The target is an antitoxin of the HicB family, from a type II toxin-antitoxin system of a Rubrobacteraceae bacterium. Its sequence, which may cover only one domain, is: MANYKYRVEIAYSEQDEGYIARVPELGCSAWGESVEEAAREVQDSIEAHLQALRKLGRPIPDPHVVTSA

The site combines helices and strands. Acidic residues lie at D16 and E17 and again at E41 and D44, a strand presents S29, A30 and W31, and a helix offers a largely nonpolar face made of A48, H49, A52, L53 and L56.

The binder is a 125-residue nanobody, numbered sequentially rather than by an antibody convention. It starts as: QVQLVESGGGSVQAGGSLRLSCAASGRTAHLANMAWFRQAPGKERENVAVIYPSLGITYYAESVKGRFTISRDNAKNTVYLQMNSLKPEDTAVYYCAARRRFRGLTTGEDDFDYWGQGTQVTVSS

In silico complex, binder last:
Amino acid sequence: MANYKYRVEIAYSEQDEGYIARVPELGCSAWGESVEEAAREVQDSIEAHLQALRKLGRPIPDPHVVTSA
Amino acid sequence: QVQLVESGGGSVQAGGSLRLSCAASGRTAHLANMAWFRQAPGKERENVAVIYPSLGITYYAESVKGRFTISRDNAKNTVYLQMNSLKPEDTAVYYCAARRRFRGLTTGEDDFDYWGQGTQVTVSS
Repeated sequence: MANYKYRVEIAYSEQDEGYIARVPELGCSAWGESVEEAAREVQDSIEAHLQALRKLGRPIPDPHVVTSA
Repeated sequence: QVQLVESGGGSVQAGGSLRLSCAASGRTAHLANMAWFRQAPGKERENVAVIYPSLGITYYAESVKGRFTISRDNAKNTVYLQMNSLKPEDTAVYYCAARRRFRGLTTGEDDFDYWGQGTQVTVSS
């Protein structure tokens, strides 16, 4: 599993009968039958999204990470 | 399971306009992006326009650039193709297509997983 630092939100969707992983900082998402599958699938979506941004010459958003005090 | 249903096709004189709609139903939250393709008689099916919602961009085939606009209504899971300044060369069956997983900016027919049954557009001289 890739170690991207973007926030990932996972929730169950009744309409999709599965879990939706969303990445608010990039706007990409993925679906899985389980939380684990959705998390795996969204890593592939992140990678493809970042590659597309590079091809377009657009800036890569910085992740909003939590820092220790 | 995703179903795509096109509407808005018909006959129009050259220079006219039509607006196509594609309603997606079923498991629509996993769809990465949507597109319009067309197939003229005796020709291969070709990409017309693609919308990439996660990137906030659109793509158009050179032959329709400036005349056609793809847009999306997120609330209704509906994508549109506004076709202006229509030419006889635009006569074709227009297909809505959707991709399950974002794999990049590719526009080939093999990159799309779900297809509508098509709607006929006929542009007369």

Its three binding loops divide the site: CDR1 lies near target D16 and W31, CDR2 meets the nonpolar helix face, and CDR3 runs from target E41 to L56. All structures here are computed, and every effect on binding is a prediction drawn from them, not a measurement. Each variant is made from, and compared with, the best design so far, called the incumbent.

The first variant pairs R27H in CDR1 with L55Y in CDR2. Binder R27 rests against target W31, while L55 nestles among target H49, A52 and L53 and makes a backbone hydrogen bond to R58. The swaps are predicted to make the nanobody bind worse. No reliable pose emerges, so the new contacts are unknown. Tyrosine may be too bulky for the leucine's place, but neither swap can be blamed alone.

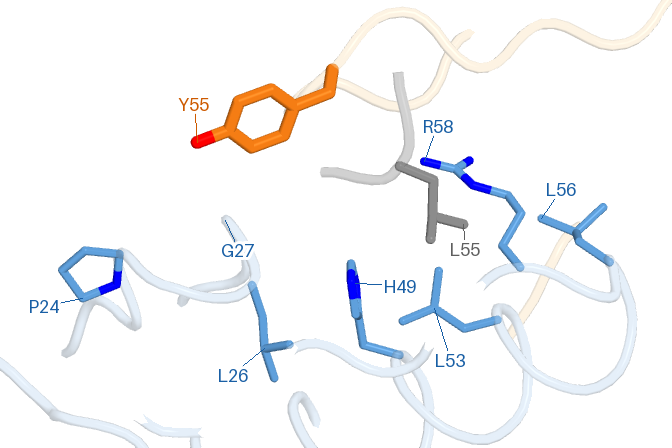
L55Y laid onto the earlier design's pose near target H49, L53, L56 and R58, with the old side chain gray, the new one orange and target residues blue. Each close-up shows one of several predicted models, with close polar atoms joined by dashes; the text goes by what most predictions agree on, which may be fewer bonds.

R101K changes a CDR3 arginine that lies against target E41 and forms a salt bridge with it. Modelling suggests essentially unchanged binding, and the starting design stays. The lysine pairs with target E41 and D44 and leans on D44. One flexible cation apparently substitutes for another beside this acidic patch.

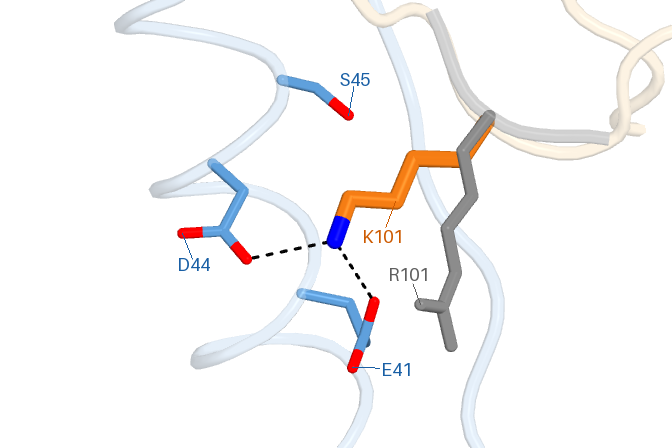
R101K with target E41, D44 and S45.

F102I and G104R come together in CDR3, where F102 covers target A48, H49 and A52 and G104 only grazes A48. The computed outcome is a large loss of binding, and the variant cannot be placed with confidence. Removing a broad aromatic surface could be responsible, as could putting a long charged chain where glycine stood.

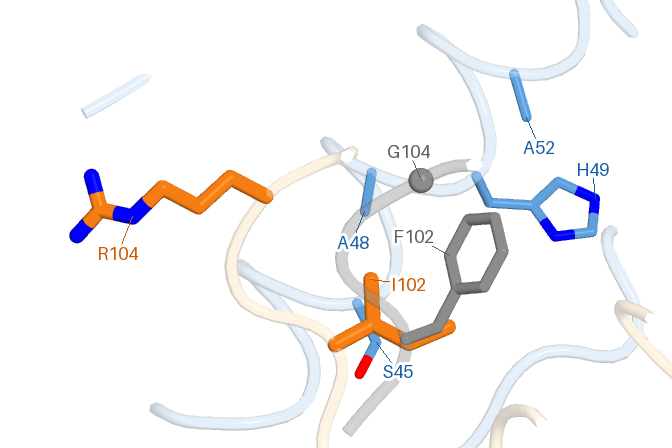
F102I and G104R with target S45, A48, H49 and A52.

The next variant combines T28I, at a CDR1 residue with a backbone hydrogen bond to target D16, and R101Y, at the arginine paired with target E41. It is expected to engage the target about as strongly as the incumbent and is not kept. I28 retains the backbone bond. Y101 lies against target A30, W31 and E41 and hydrogen-bonds to the W31 backbone, while binder R103 gains contacts with target D44 and S45. These may offset the lost salt bridge, though the swaps could also mask each other.

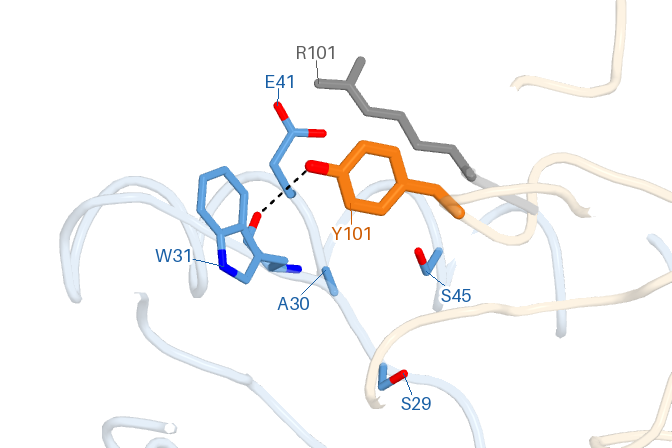
R101Y with target S29, A30, W31, E41 and S45.

L55N puts a polar amide in place of the binder leucine seated among target H49, A52 and L53. The predicted result is a large loss relative to the incumbent, with no dependable pose. Since asparagine is close to leucine in size, the likely cause is polarity: an amide is costly to strip of water and makes a poor partner for a nonpolar surface.

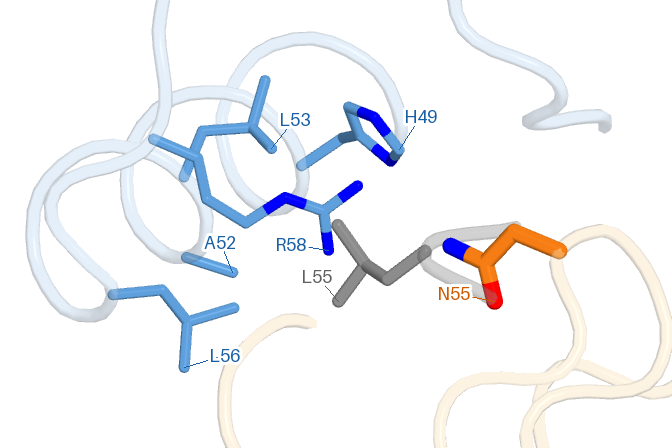
L55N laid onto the earlier design's pose, with target H49, A52, L53, L56 and R58.

T28A and I57Y alter the CDR1 threonine bonded through the backbone to target D16 and the CDR2 isoleucine touching target L56. Together they are predicted to make the nanobody bind far better, and this variant becomes the incumbent. Y57 still meets target L56, and A28 only brushes Q15 and D16. The surrounding CDR1 gains contacts: R27 with target E17, A29 with Q15, and H30 through a backbone hydrogen bond with D16. Binder F102 loses its contact with target A52. Alanine may let CDR1 settle more closely, and tyrosine may cover target L56 better, but this variant does not separate the two.

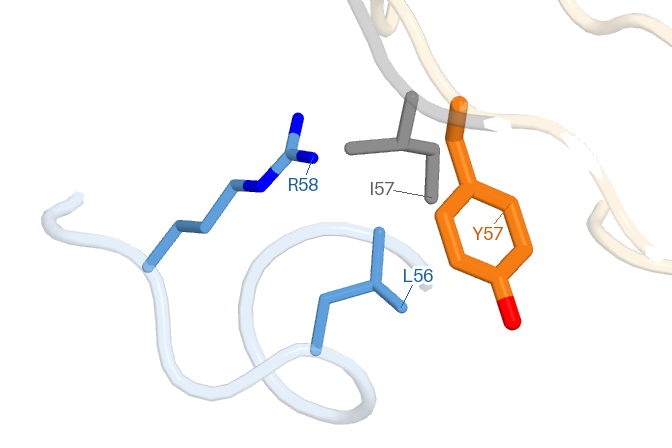
I57Y with target L56 and R58.

On this new background, L55I and L105F change two leucines facing the target helix, the first against H49, A52 and L53 and the second, in CDR3, against A52 and L56. The calculation points to much poorer binding. Yet I55 keeps the leucine's partners, and F105 adds target K55. Elsewhere, binder R100 and R101 gain salt bridges and H30 a hydrogen bond, while R27 and A29 lose their packing against target Q15 to E17. Altered shapes on the helix may shift CDR1, but the contacts do not clearly explain so large a loss.

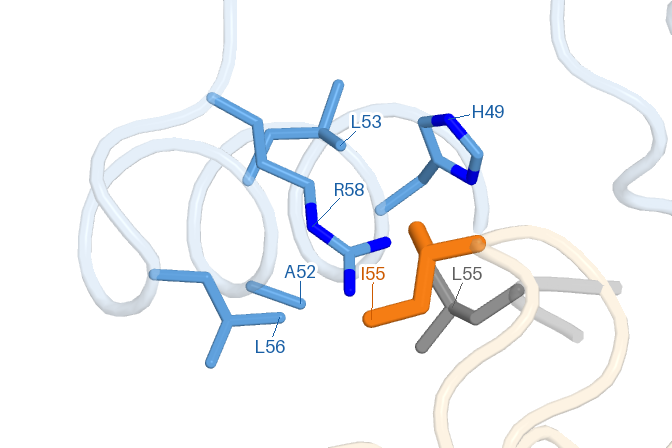
L55I with target H49, A52, L53, L56 and R58.

L55W with F102H replaces the same CDR2 leucine along with the phenylalanine that now rests on target A48 and H49. The modelled outcome is a steep drop in binding, and no trustworthy pose is found. Tryptophan may overfill the leucine's space, and histidine is smaller and more polar than phenylalanine, so either could spoil the fit to the helix.

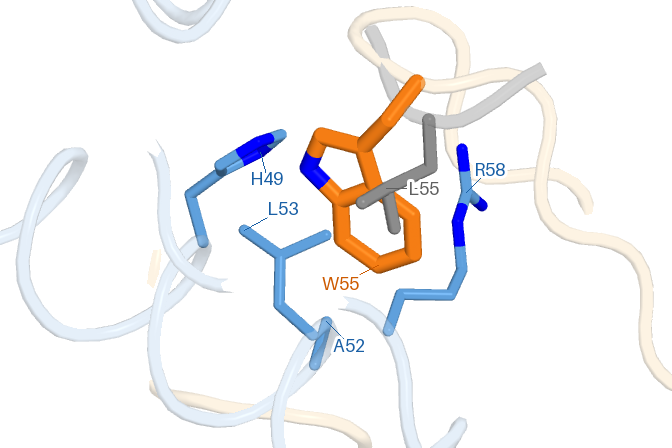
L55W with target H49, A52, L53 and R58.

R103Y exchanges a CDR3 arginine that forms a salt bridge with target E41. This variant is predicted to engage the target far less strongly than the incumbent. The tyrosine merely skims target A48, and binder R101 loses a salt bridge to target E37, although F102 regains target A52. Position 103 seems to need a positive charge facing the acidic patch, which an aromatic ring cannot supply.

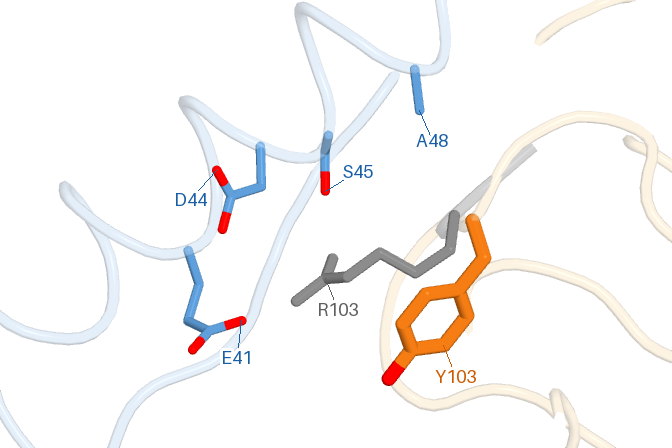
R103Y with target E41, D44, S45 and A48.

R27S shortens the CDR1 arginine that, in the incumbent, lies along target D16 and E17 and forms a salt bridge with E17. For predicted binding, the result is a large loss. Serine touches only D16, and binder H30 slips away from target A30, while F102 again picks up target A52. Both the reach and the charge of the arginine probably help hold this end of the interface.

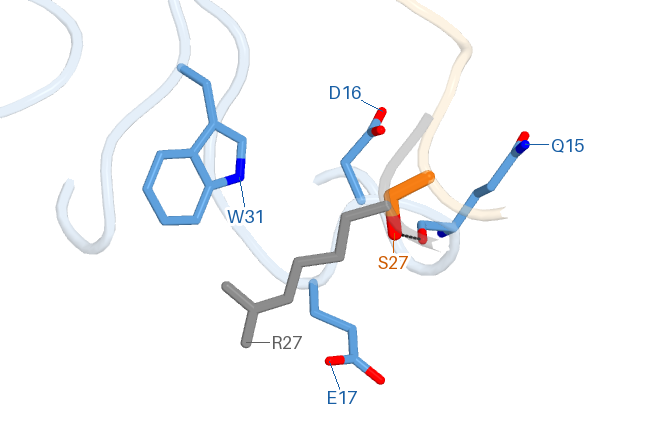
R27S with target Q15, D16, E17 and W31.

L55Y and Y57M together change the CDR2 residues that meet target H49, A52 and L53 and target L56, respectively. The pair is computed to make binding far worse, leaving no credible pose to inspect. The methionine's share is unknown, but the result agrees with the idea that a large ring fits poorly at position 55.

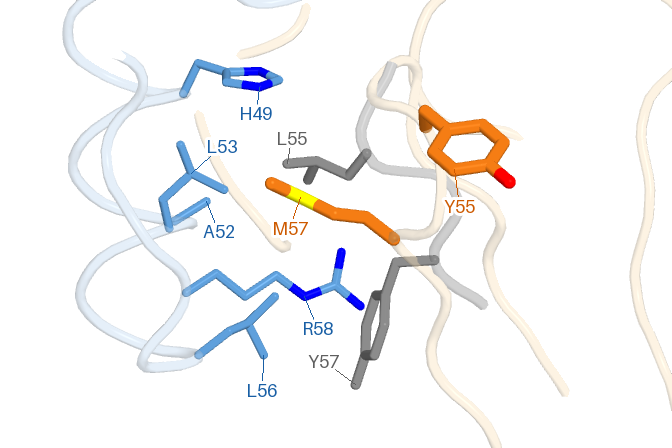
L55Y and Y57M with target H49, A52, L53, L56 and R58.

R27H now appears alone, replacing the arginine that contacts target D16 and pairs with E17. Modelling suggests poorer binding. Histidine stays against D16 and E17 but forms no salt bridge. Binder H30 loses its backbone bond to target D16 and its contacts with S29, while F102 regains target A52. The loss is milder than with serine, plausibly because a mostly neutral ring preserves the packing even without the charge.

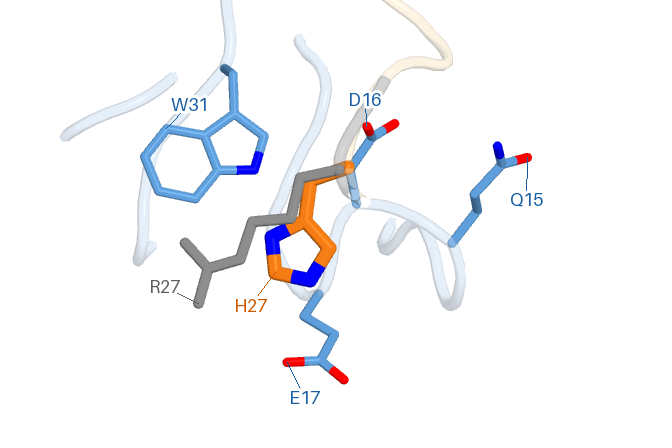
R27H with target Q15, D16, E17 and W31.

R100K alters a CDR3 arginine in only glancing contact with target D16 and W31. The predicted outcome is no appreciable change, and the incumbent stays. Lysine settles against W31. Binder H30 trades contacts with target S29 for more with D16, R101 bonds to the target W31 backbone, and A29 leaves target Q15. These small rearrangements appear to cancel.

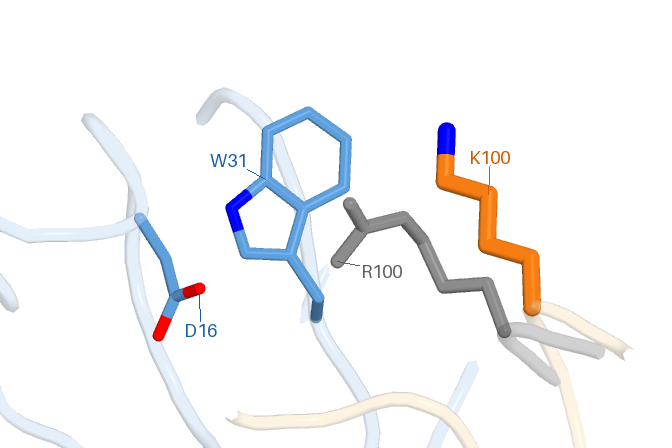
R100K with target D16 and W31.

R101N places a short neutral amide where the incumbent's arginine forms salt bridges with target E37 and E41. The variant is expected to engage the target more strongly, and it becomes the incumbent. N101 touches target A30 and hydrogen-bonds to E41 and the backbone of W31. Its neighbors gain as well: F102 adds a backbone hydrogen bond to target S45 and contact with A52, and R103 lies against target D44. The shorter side chain probably lets CDR3 sit closer while keeping polar partners. Charge at this position evidently matters less than fit.

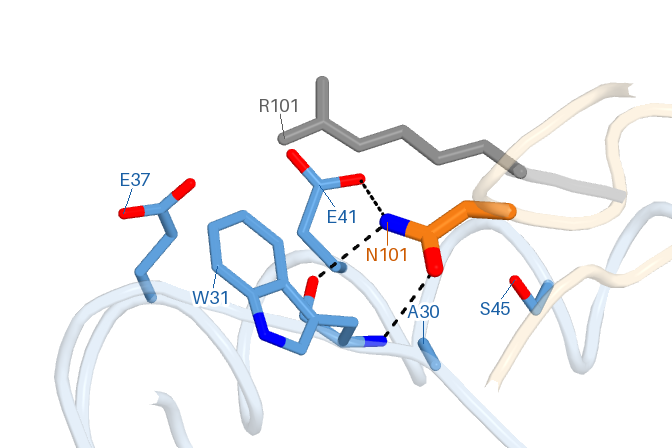
R101N with target A30, W31, E37, E41 and S45.

S54N enlarges a CDR2 serine that touches target C28. In computed binding, the result is rough parity with the incumbent, so serine stays. The asparagine instead rests against target H49 and hydrogen-bonds to it, apparently exchanging one modest interaction for another of similar worth.

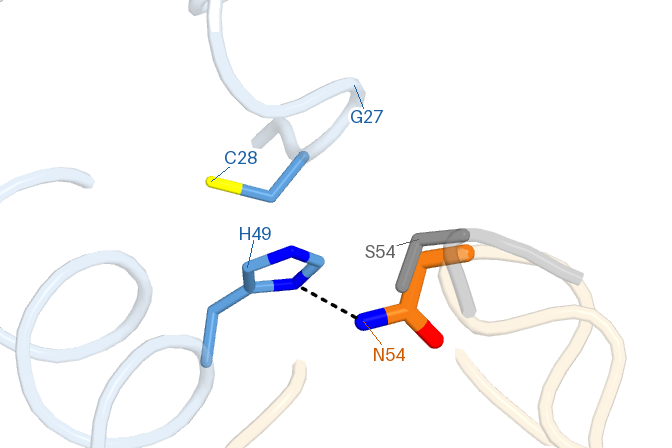
S54N with target G27, C28 and H49.

A28T restores the original threonine where the incumbent's alanine now makes a backbone hydrogen bond to target D16. The swap is predicted to make the nanobody bind far worse. Threonine keeps that bond, so the contacts offer no explanation. The reversal does isolate position 28, and it supports a real contribution from alanine to the earlier gain with I57Y. A side chain branched near the backbone may constrain the loop, which would also fit isoleucine showing no advantage over threonine in its paired variant.

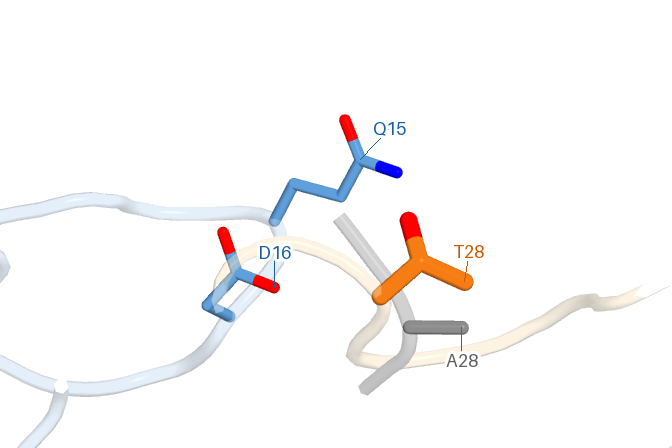
A28T with target Q15 and D16.

G104F adds an aromatic ring to the CDR3 glycine that scarcely reaches target A48. The calculation suggests poorer binding. Phenylalanine makes no more than the same marginal contact, so its bulk buys nothing, and the loop may miss the backbone freedom that glycine allows.

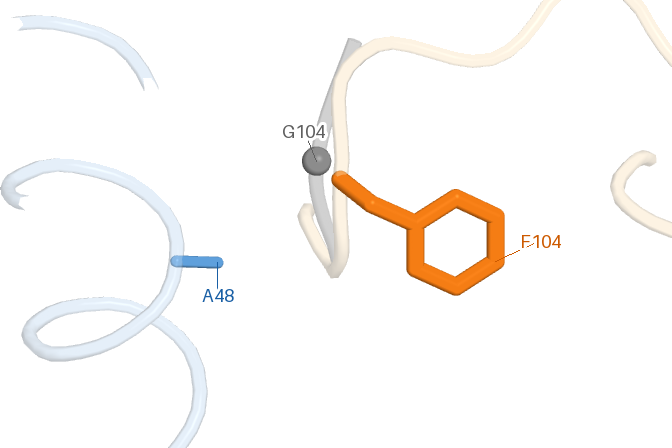
G104F with target A48.

The best design overall carries T28A, I57Y and R101N. It is predicted to bind far better than the starting nanobody, and its interface is modelled with confidence. Its sequence is: QVQLVESGGGSVQAGGSLRLSCAASGRAAHLANMAWFRQAPGKERENVAVIYPSLGYTYYAESVKGRFTISRDNAKNTVYLQMNSLKPEDTAVYYCAARRNFRGLTTGEDDFDYWGQGTQVTVSS

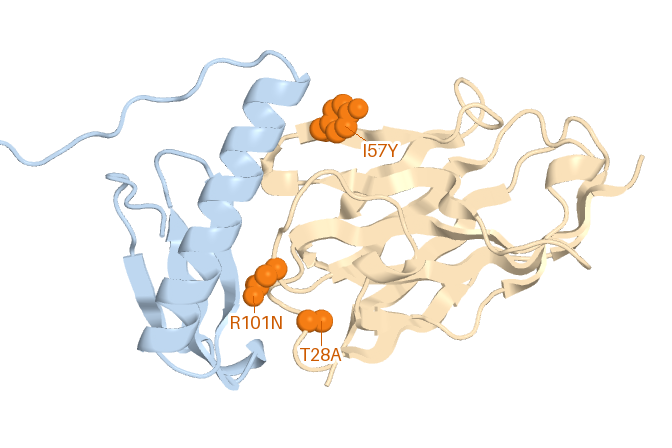
The whole final complex, with the target pale blue, the binder pale orange and the side chains changed by T28A, I57Y and R101N as orange spheres.

On the target's nonpolar helix face, the predictions favor hydrophobic side chains of closely matched shape: leucine at binder position 55, phenylalanine at 102, leucine at 105 and tyrosine at 57. Every variant that replaces L55 fares worse, whether the substitute is polar, aromatic or differently branched, although only asparagine is tested alone. The evidence for positions 57, 102 and 105 comes entirely from paired swaps.

At the acidic patches, the predictions favor arginine at binder position 27, facing target E17, and at 103, facing target E41 and D44. Position 101 does best with a short neutral asparagine that hydrogen-bonds to target E41 and the W31 backbone. Small residues are preferred within the loops, with glycine at 104 and alanine at 28, in the CDR1 stretch that makes backbone hydrogen bonds to target Q15 and D16. Binder positions 54 and 100 tolerate the conservative swaps tried. The changes to avoid, on these predictions, are disturbing L55, removing the charge at 27 or 103, returning threonine to 28 and adding bulk at 104.